A binder for this site on a gammaproteobacterial BLUF domain-containing protein has to handle charge and grease side by side. The largely helical surface mixes acids (Glu110, Asp113, Asp133) with hydrophobic residues (Val117, Met120, Trp134, Leu137), and covering the oily groups risks stripping water from the charged ones.

The target sequence was: MTSQAIIQNEIQLVYISDRCASTDDVAINKIKLRAEPNNLRRNITGALLFTEHYFLQYLEGEAAVVDALYASICRDKRHNNVRLLLRKPIQQRDFSRWSLGVKKLLDNEENQDLIAVLNMLGQASNINESQLDWFKLALK

The binder, a nanobody, began as: QLQLVESGGGLVQAGGSMRLSCAASRNVEDFAVGWHRQAPGKQRELVAKIIFTSIRYADSVKGRFTISRDNTKNTVYLQMNSLKVEDTAVYYCAARTPGRKSYYWGQGTQVTVSS

A model of the two together, with the target as the first chain:
């Protein structure tokens, strides 16, 4: 038996970005179809929240893999102005059931407050990590 | 875990002004905090809500009412100007964290606008 250890430095990475006006909901739903098998193979889990104006995405996995995926995401033409909100080590995943959960925040009474927070995060230079926990509630 | 106490209600003549205060038992900077009102025989309705710099008003009060907050006092205010008899109601302070459906509610304060 080899003593080879797989060193797992798992991270959670969260970014926000501006949705390009040309990117419609059909294109966004196709993201799920393409991303899920790739994420499964690479042991990446996460969630993508979106509105008419913003994307917010959580990514979890091995640090080098997540960082490489994030670099690829920064080149994606469906959004721009990608801003890293959080990158931290984790010992337990929040989204372990999902290769990629995709959720639109519809502009209704239930989501109005989260949309206001997302608009603030899209314009802010500072972020409190506890504010990100609010979006995890929306994904349950 | 959050208590809200309204004050500032009372009797005022139409065209007058009144300021309501909502004192929170802890910091509410990261809550959506707002005012709802309930007139006799009517359903409770949103009047104004603030979260961060985002502010919303009911159409019936736009231009007349202003919501604001003082985070150093954990207090949210509703300045009501150009009051109308139709503004007569019990006014409730409400707060929730984003993503939750349920509000914490205060006990309410009566506002009566006389002609």

Numbering runs sequentially along each chain and follows no antibody scheme. All structures and effects on binding came from computed models of the complex, with nothing measured. Each candidate was compared with the parent sequence, meaning the best design up to that point.

The first candidate combined Arg56Asn in the binder's CDR2 loop with Gly99Asp in CDR3. Arg56 had formed a salt bridge with target Asp113 and a hydrogen bond to the Gln112 backbone, while Gly99 grazed Leu114. The pair was predicted to be harmless but no better, and was not kept. The binder shifted, and new contacts from its CDR3 may have offset the loss of salt bridges from its Arg56 and Arg96.

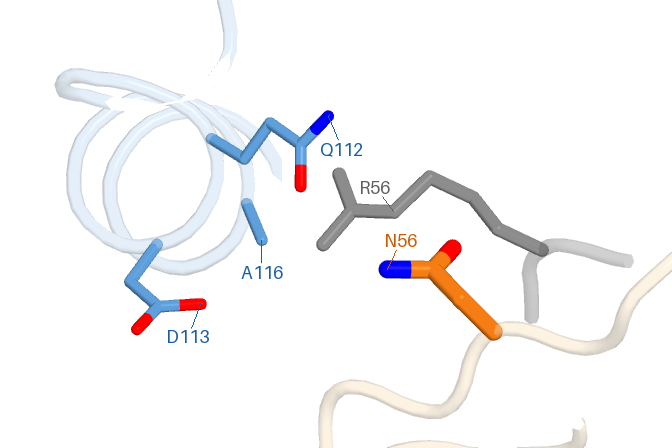
Arg56Asn is shown with the old side chain in gray, the new one in orange, and target Gln112, Asp113 and Ala116 in blue. In every panel, a dashed line is a polar contact in that particular model; only those that persist from model to model count as bonds in the text.

Lys101Arg replaced a CDR3 lysine that only brushed target Glu110. This substitution was predicted to strengthen binding and entered the parent sequence. The arginine lay against Glu110 and formed a salt bridge, probably because its broad guanidinium group reached the acid more easily.

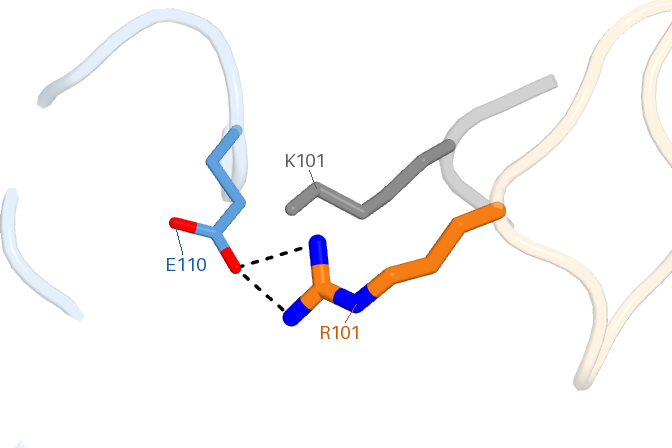
Lys101Arg is shown beside target Glu110.

Lys49Tyr changed a CDR2 lysine that rested against target Asp113 in a salt bridge. It was computed to be highly unfavorable and was dropped. The binder could no longer be placed reliably, so no new contacts could be read, but losing a positive charge beside the acid is a plausible cause.

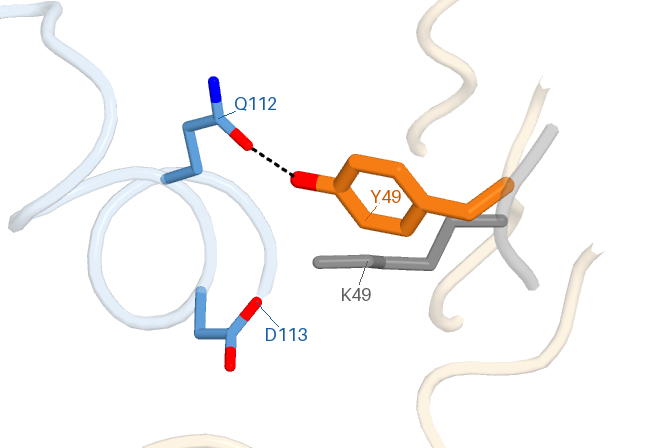
Lys49Tyr is shown with target Gln112 and Asp113.

Thr97Ser and Pro98Ser came together in CDR3, where the threonine had skimmed target Trp134 and the proline had leaned on it. The pair was expected to help, and both were carried forward. Ser97 stayed peripheral, Ser98 touched Asp133 as well as Trp134, and binder Tyr103 gained a hydrogen bond to target Asp113. A more flexible loop may have settled better, though neither serine can be credited alone.

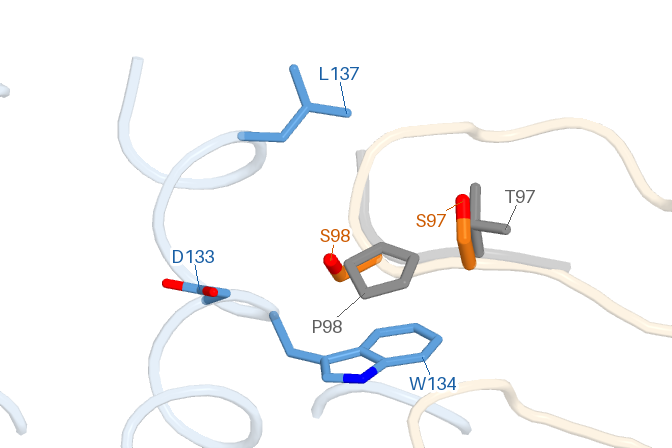
Thr97Ser and Pro98Ser appear with target Asp133, Trp134 and Leu137.

Asp30Ala in CDR1 was paired with Arg96Lys in CDR3. Asp30 had hydrogen-bonded to target Ser130 and, through its backbone, to Trp134, while Arg96 bridged to Asp113 and touched Trp134. The changes were predicted to be tolerated, without gain, so the parent sequence stood. Ala30 lost Ser130 but kept the backbone bond, and Lys96 reproduced the arginine's contacts, suggesting that either positive side chain could serve.

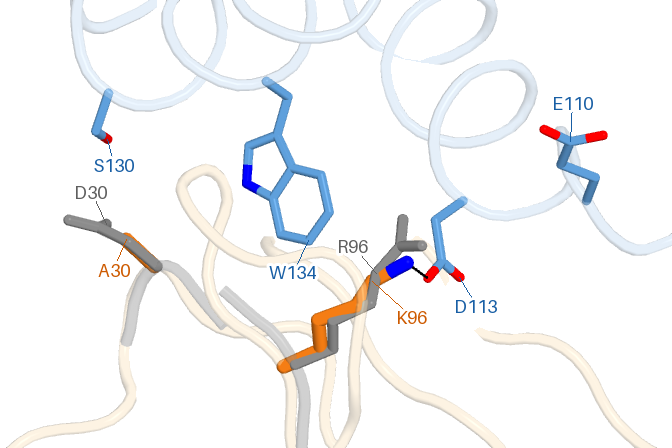
Asp30Ala and Arg96Lys appear with target Glu110, Asp113, Ser130 and Trp134.

Ile51Tyr and Thr53Tyr put aromatic rings into CDR2. Ile51 had sat against target Val117 and Trp134, and Thr53 had scarcely reached Met120. This candidate was predicted to weaken binding and was set aside. Both tyrosines touched Met120 and made new hydrogen bonds, but binder Phe52 lost target Val117, and binder Asp30 lost its backbone bond to Trp134. The added bulk may have disturbed the neighboring fit.

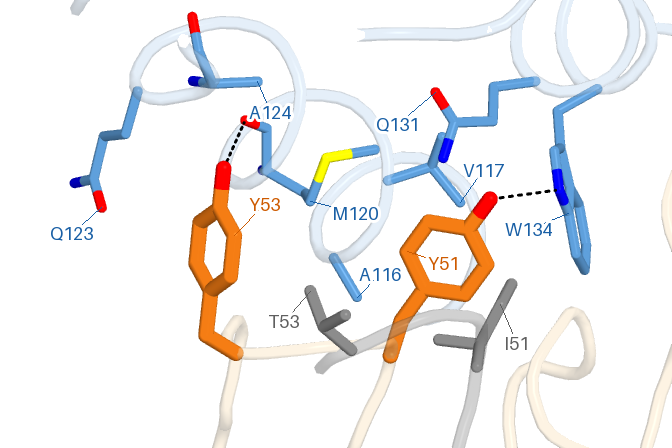
Ile51Tyr and Thr53Tyr are drawn among target residues including Val117, Met120, Ala124 and Trp134.

Phe52Leu altered a CDR2 residue nestled among target Val117, Met120, Gln131 and Trp134. Expected to hurt, it was not retained. Leucine kept the other partners but lost Trp134, which suggests that the phenyl ring was needed to span the patch.

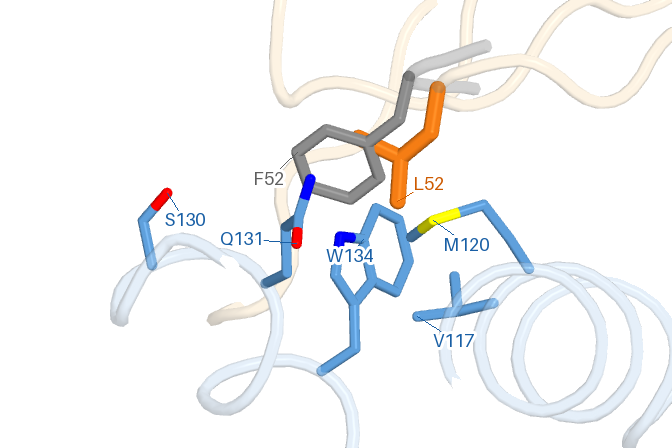
Phe52Leu is shown with target Val117, Met120, Ser130, Gln131 and Trp134.

Another candidate carried Asp30Thr and the reversion Ser97Thr. Asp30 had engaged target Ser130 and Trp134, while Ser97 made only glancing contact with Trp134. The computed effect was neutral, leaving the parent sequence unchanged. Thr30 gave up the hydrogen bond to Ser130 but still touched it and kept the backbone bond to Trp134, and Thr97 stayed marginal. Both positions seemed able to accept more than one small side chain.

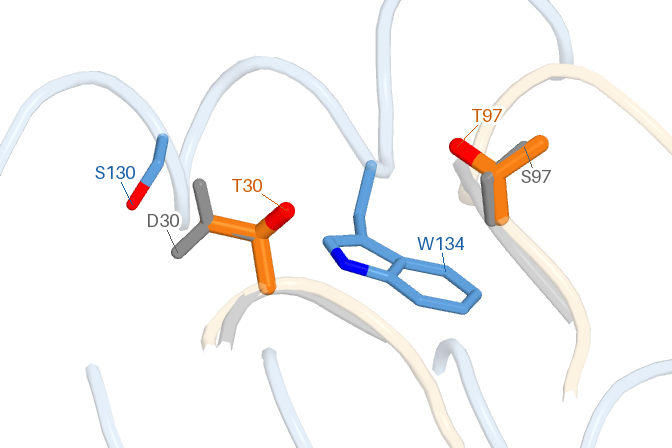
Asp30Thr and Ser97Thr are shown near target Ser130 and Trp134.

Phe52Ile placed a branched side chain where the ring had met target Val117, Met120, Gln131 and Trp134. It was predicted to be harmful, and phenylalanine stayed. Like leucine, isoleucine failed to reach Trp134, again pointing to ring size and shape over hydrophobicity alone. Binder Tyr103 also lost its bond to target Asp113.

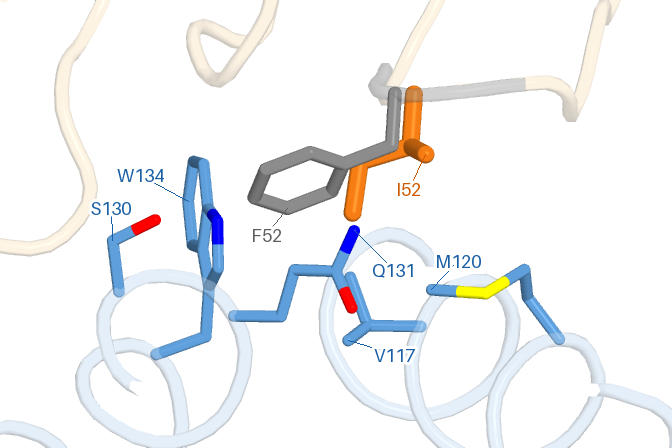
Phe52Ile is shown with target Val117, Met120, Ser130, Gln131 and Trp134.

Ser54Phe and Ser98Arg enlarged a CDR2 serine at the edge of target Ala116 and a CDR3 serine lying against Asp133 and Trp134. Together they were predicted to be severely damaging and were discarded. Phe54 met Ala116, and Arg98 added a salt bridge to Asp133 and contact with Leu137, while binder Tyr103 lost its bond to Asp113. These contacts do not explain so large a setback.

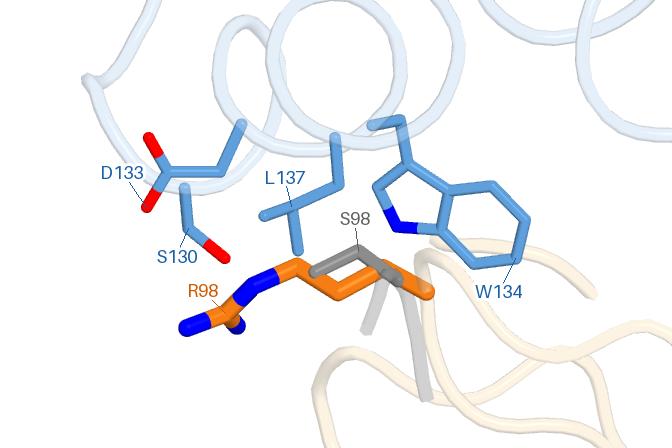
Ser98Arg is drawn with target Ser130, Asp133, Trp134 and Leu137.

Gly99Glu added an acid to CDR3 where glycine had grazed target Leu137. The substitution was computed to be favorable and joined the parent sequence. Glu99 itself still hardly met the target, but binder Arg101 gained a hydrogen bond to the backbone of target Lys140, while also nearing the like charge of target Lys103. The benefit was probably indirect, through loop shape or local charge balance.

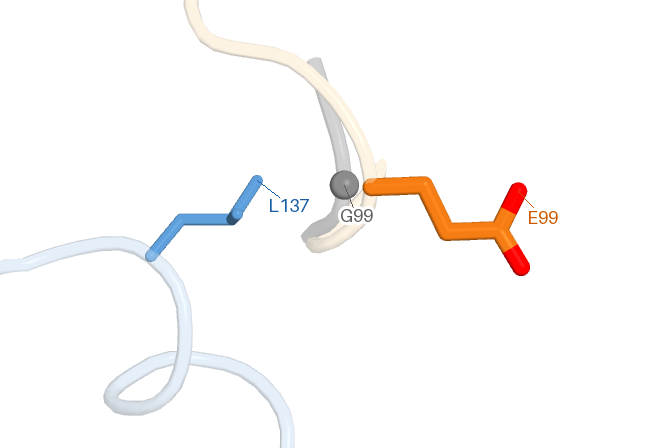
Gly99Glu is shown beside target Leu137.

Lys49Val and Thr53Tyr changed the lysine paired with target Asp113 and the threonine on the fringe of Met120. The combination was expected to hurt and went no further. Tyr53 settled against Met120 and binder Arg56 bonded to the target's Gln112 backbone, but the salt bridge from position 49 was gone. That loss is a likely contributor, given Lys49Tyr, although Tyr53 may share the blame.

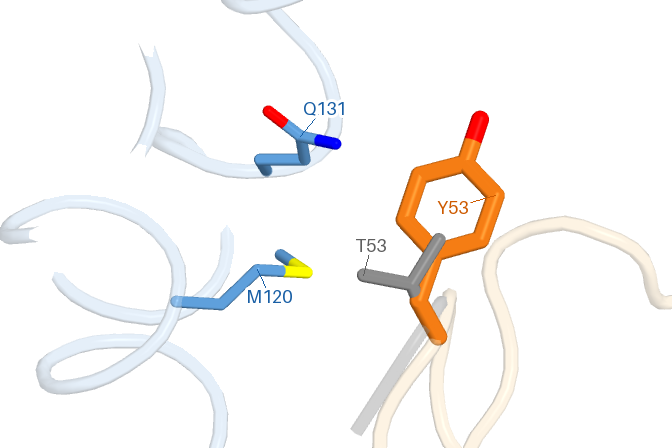
Thr53Tyr appears with target Met120 and Gln131.

Ser97Trp and Arg100Val replaced CDR3 residues in faint contact with target Trp134 and Leu137, respectively. Binding was predicted to weaken sharply, so the parent sequence was retained. Trp97 reached Leu137, and Val100 found no lasting partner. The binder also lost contact between its Arg56 and Gln112, its Arg96 and Trp134, and its Ser98 and Asp133, perhaps because the altered loop sat differently.

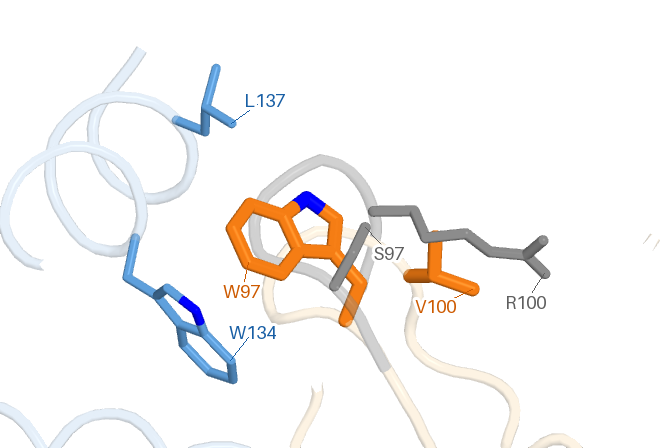
Ser97Trp and Arg100Val are drawn with target Trp134 and Leu137.

Ala32Ser in CDR1 came with Ser102Asp in CDR3. Ala32 had rested on target Trp134, whereas Ser102 had no consistent contact. The pair was predicted to be advantageous and was adopted. Ser32 kept Trp134 and hydrogen-bonded to Asp113, and binder Lys49 gained a bond to target Gln112, though binder Tyr103 let go of Asp113 and binder Arg96 of Trp134. A small hydroxyl plausibly suits this boundary between acid and ring, but Asp102, still without a partner, may have contributed indirectly.

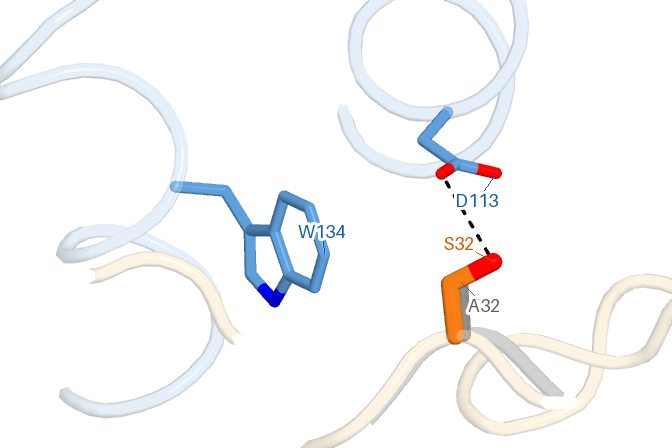
Ala32Ser is shown with target Asp113 and Trp134.

Ser32Arg and Phe52Tyr changed the serine touching target Asp113 and Trp134 and the ring covering Val117, Met120, Gln131 and Trp134. This candidate was computed to be unfavorable and was rejected. Arg32 made a salt bridge with Asp113 and Tyr52 hydrogen-bonded to Trp134, yet binder Asp30 lost contacts with Ser130 and Trp134, and binder Ser54 left Met120. Crowding by either larger residue could have outweighed the new bonds.

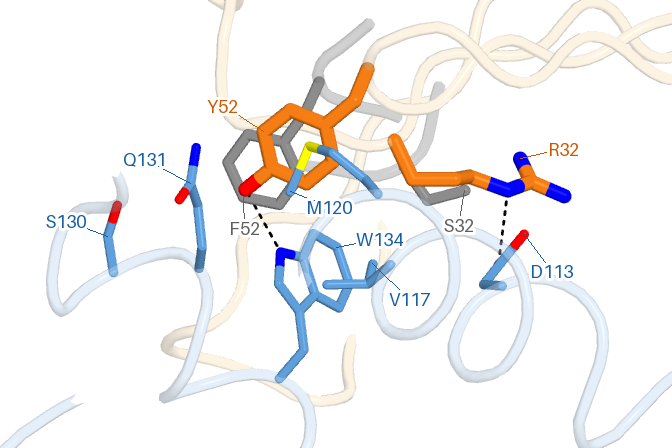
Ser32Arg and Phe52Tyr appear among target residues including Asp113, Val117, Met120 and Trp134.

The best design overall carried Ala32Ser, Thr97Ser, Pro98Ser, Gly99Glu, Lys101Arg and Ser102Asp. It had a confidently modelled interface and was predicted to bind far better than the starting nanobody.

Its sequence was: QLQLVESGGGLVQAGGSMRLSCAASRNVEDFSVGWHRQAPGKQRELVAKIIFTSIRYADSVKGRFTISRDNTKNTVYLQMNSLKVEDTAVYYCAARSSERRDYYWGQGTQVTVSS

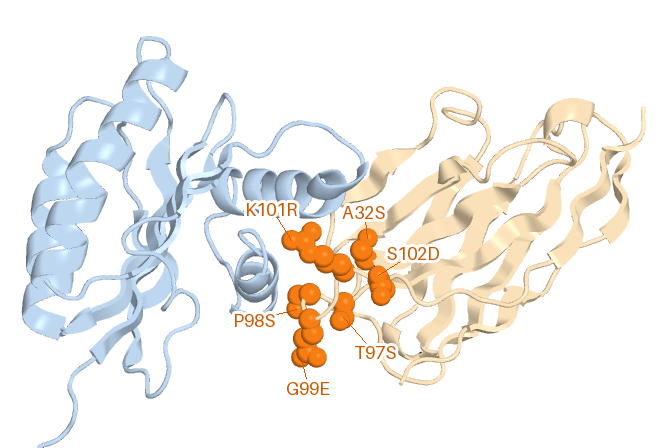
The final complex is shown with the target in pale blue, the binder in pale orange, and side chains that differ from the start as orange spheres.

The predictions favored a binder that surrounded target Asp113 with complementary partners: lysine at binder position 49, arginine or lysine at 96, and probably a small hydrogen-bond donor at 32. Over the target's Val117, Met120 and Trp134, they favored phenylalanine at 52, with Ile51 alongside. In CDR3 they preferred arginine at 101, which finally engaged target Leu137 and Lys140 instead of Glu110, and glutamate at 99, while a small Ser98 sat against Asp133 and Trp134. Position 30 bonded to Trp134 through its backbone and allowed more choice.

They disfavored removing the charge at 49 or trading the ring at 52 for an aliphatic chain. Candidates with bulky residues at 32, 51, 53, 54, 97 or 98 also fared worse, although those substitutions always came in pairs. On this surface, an added hydrogen bond or salt bridge often brought no predicted benefit when larger side chains came with it and existing contacts were lost.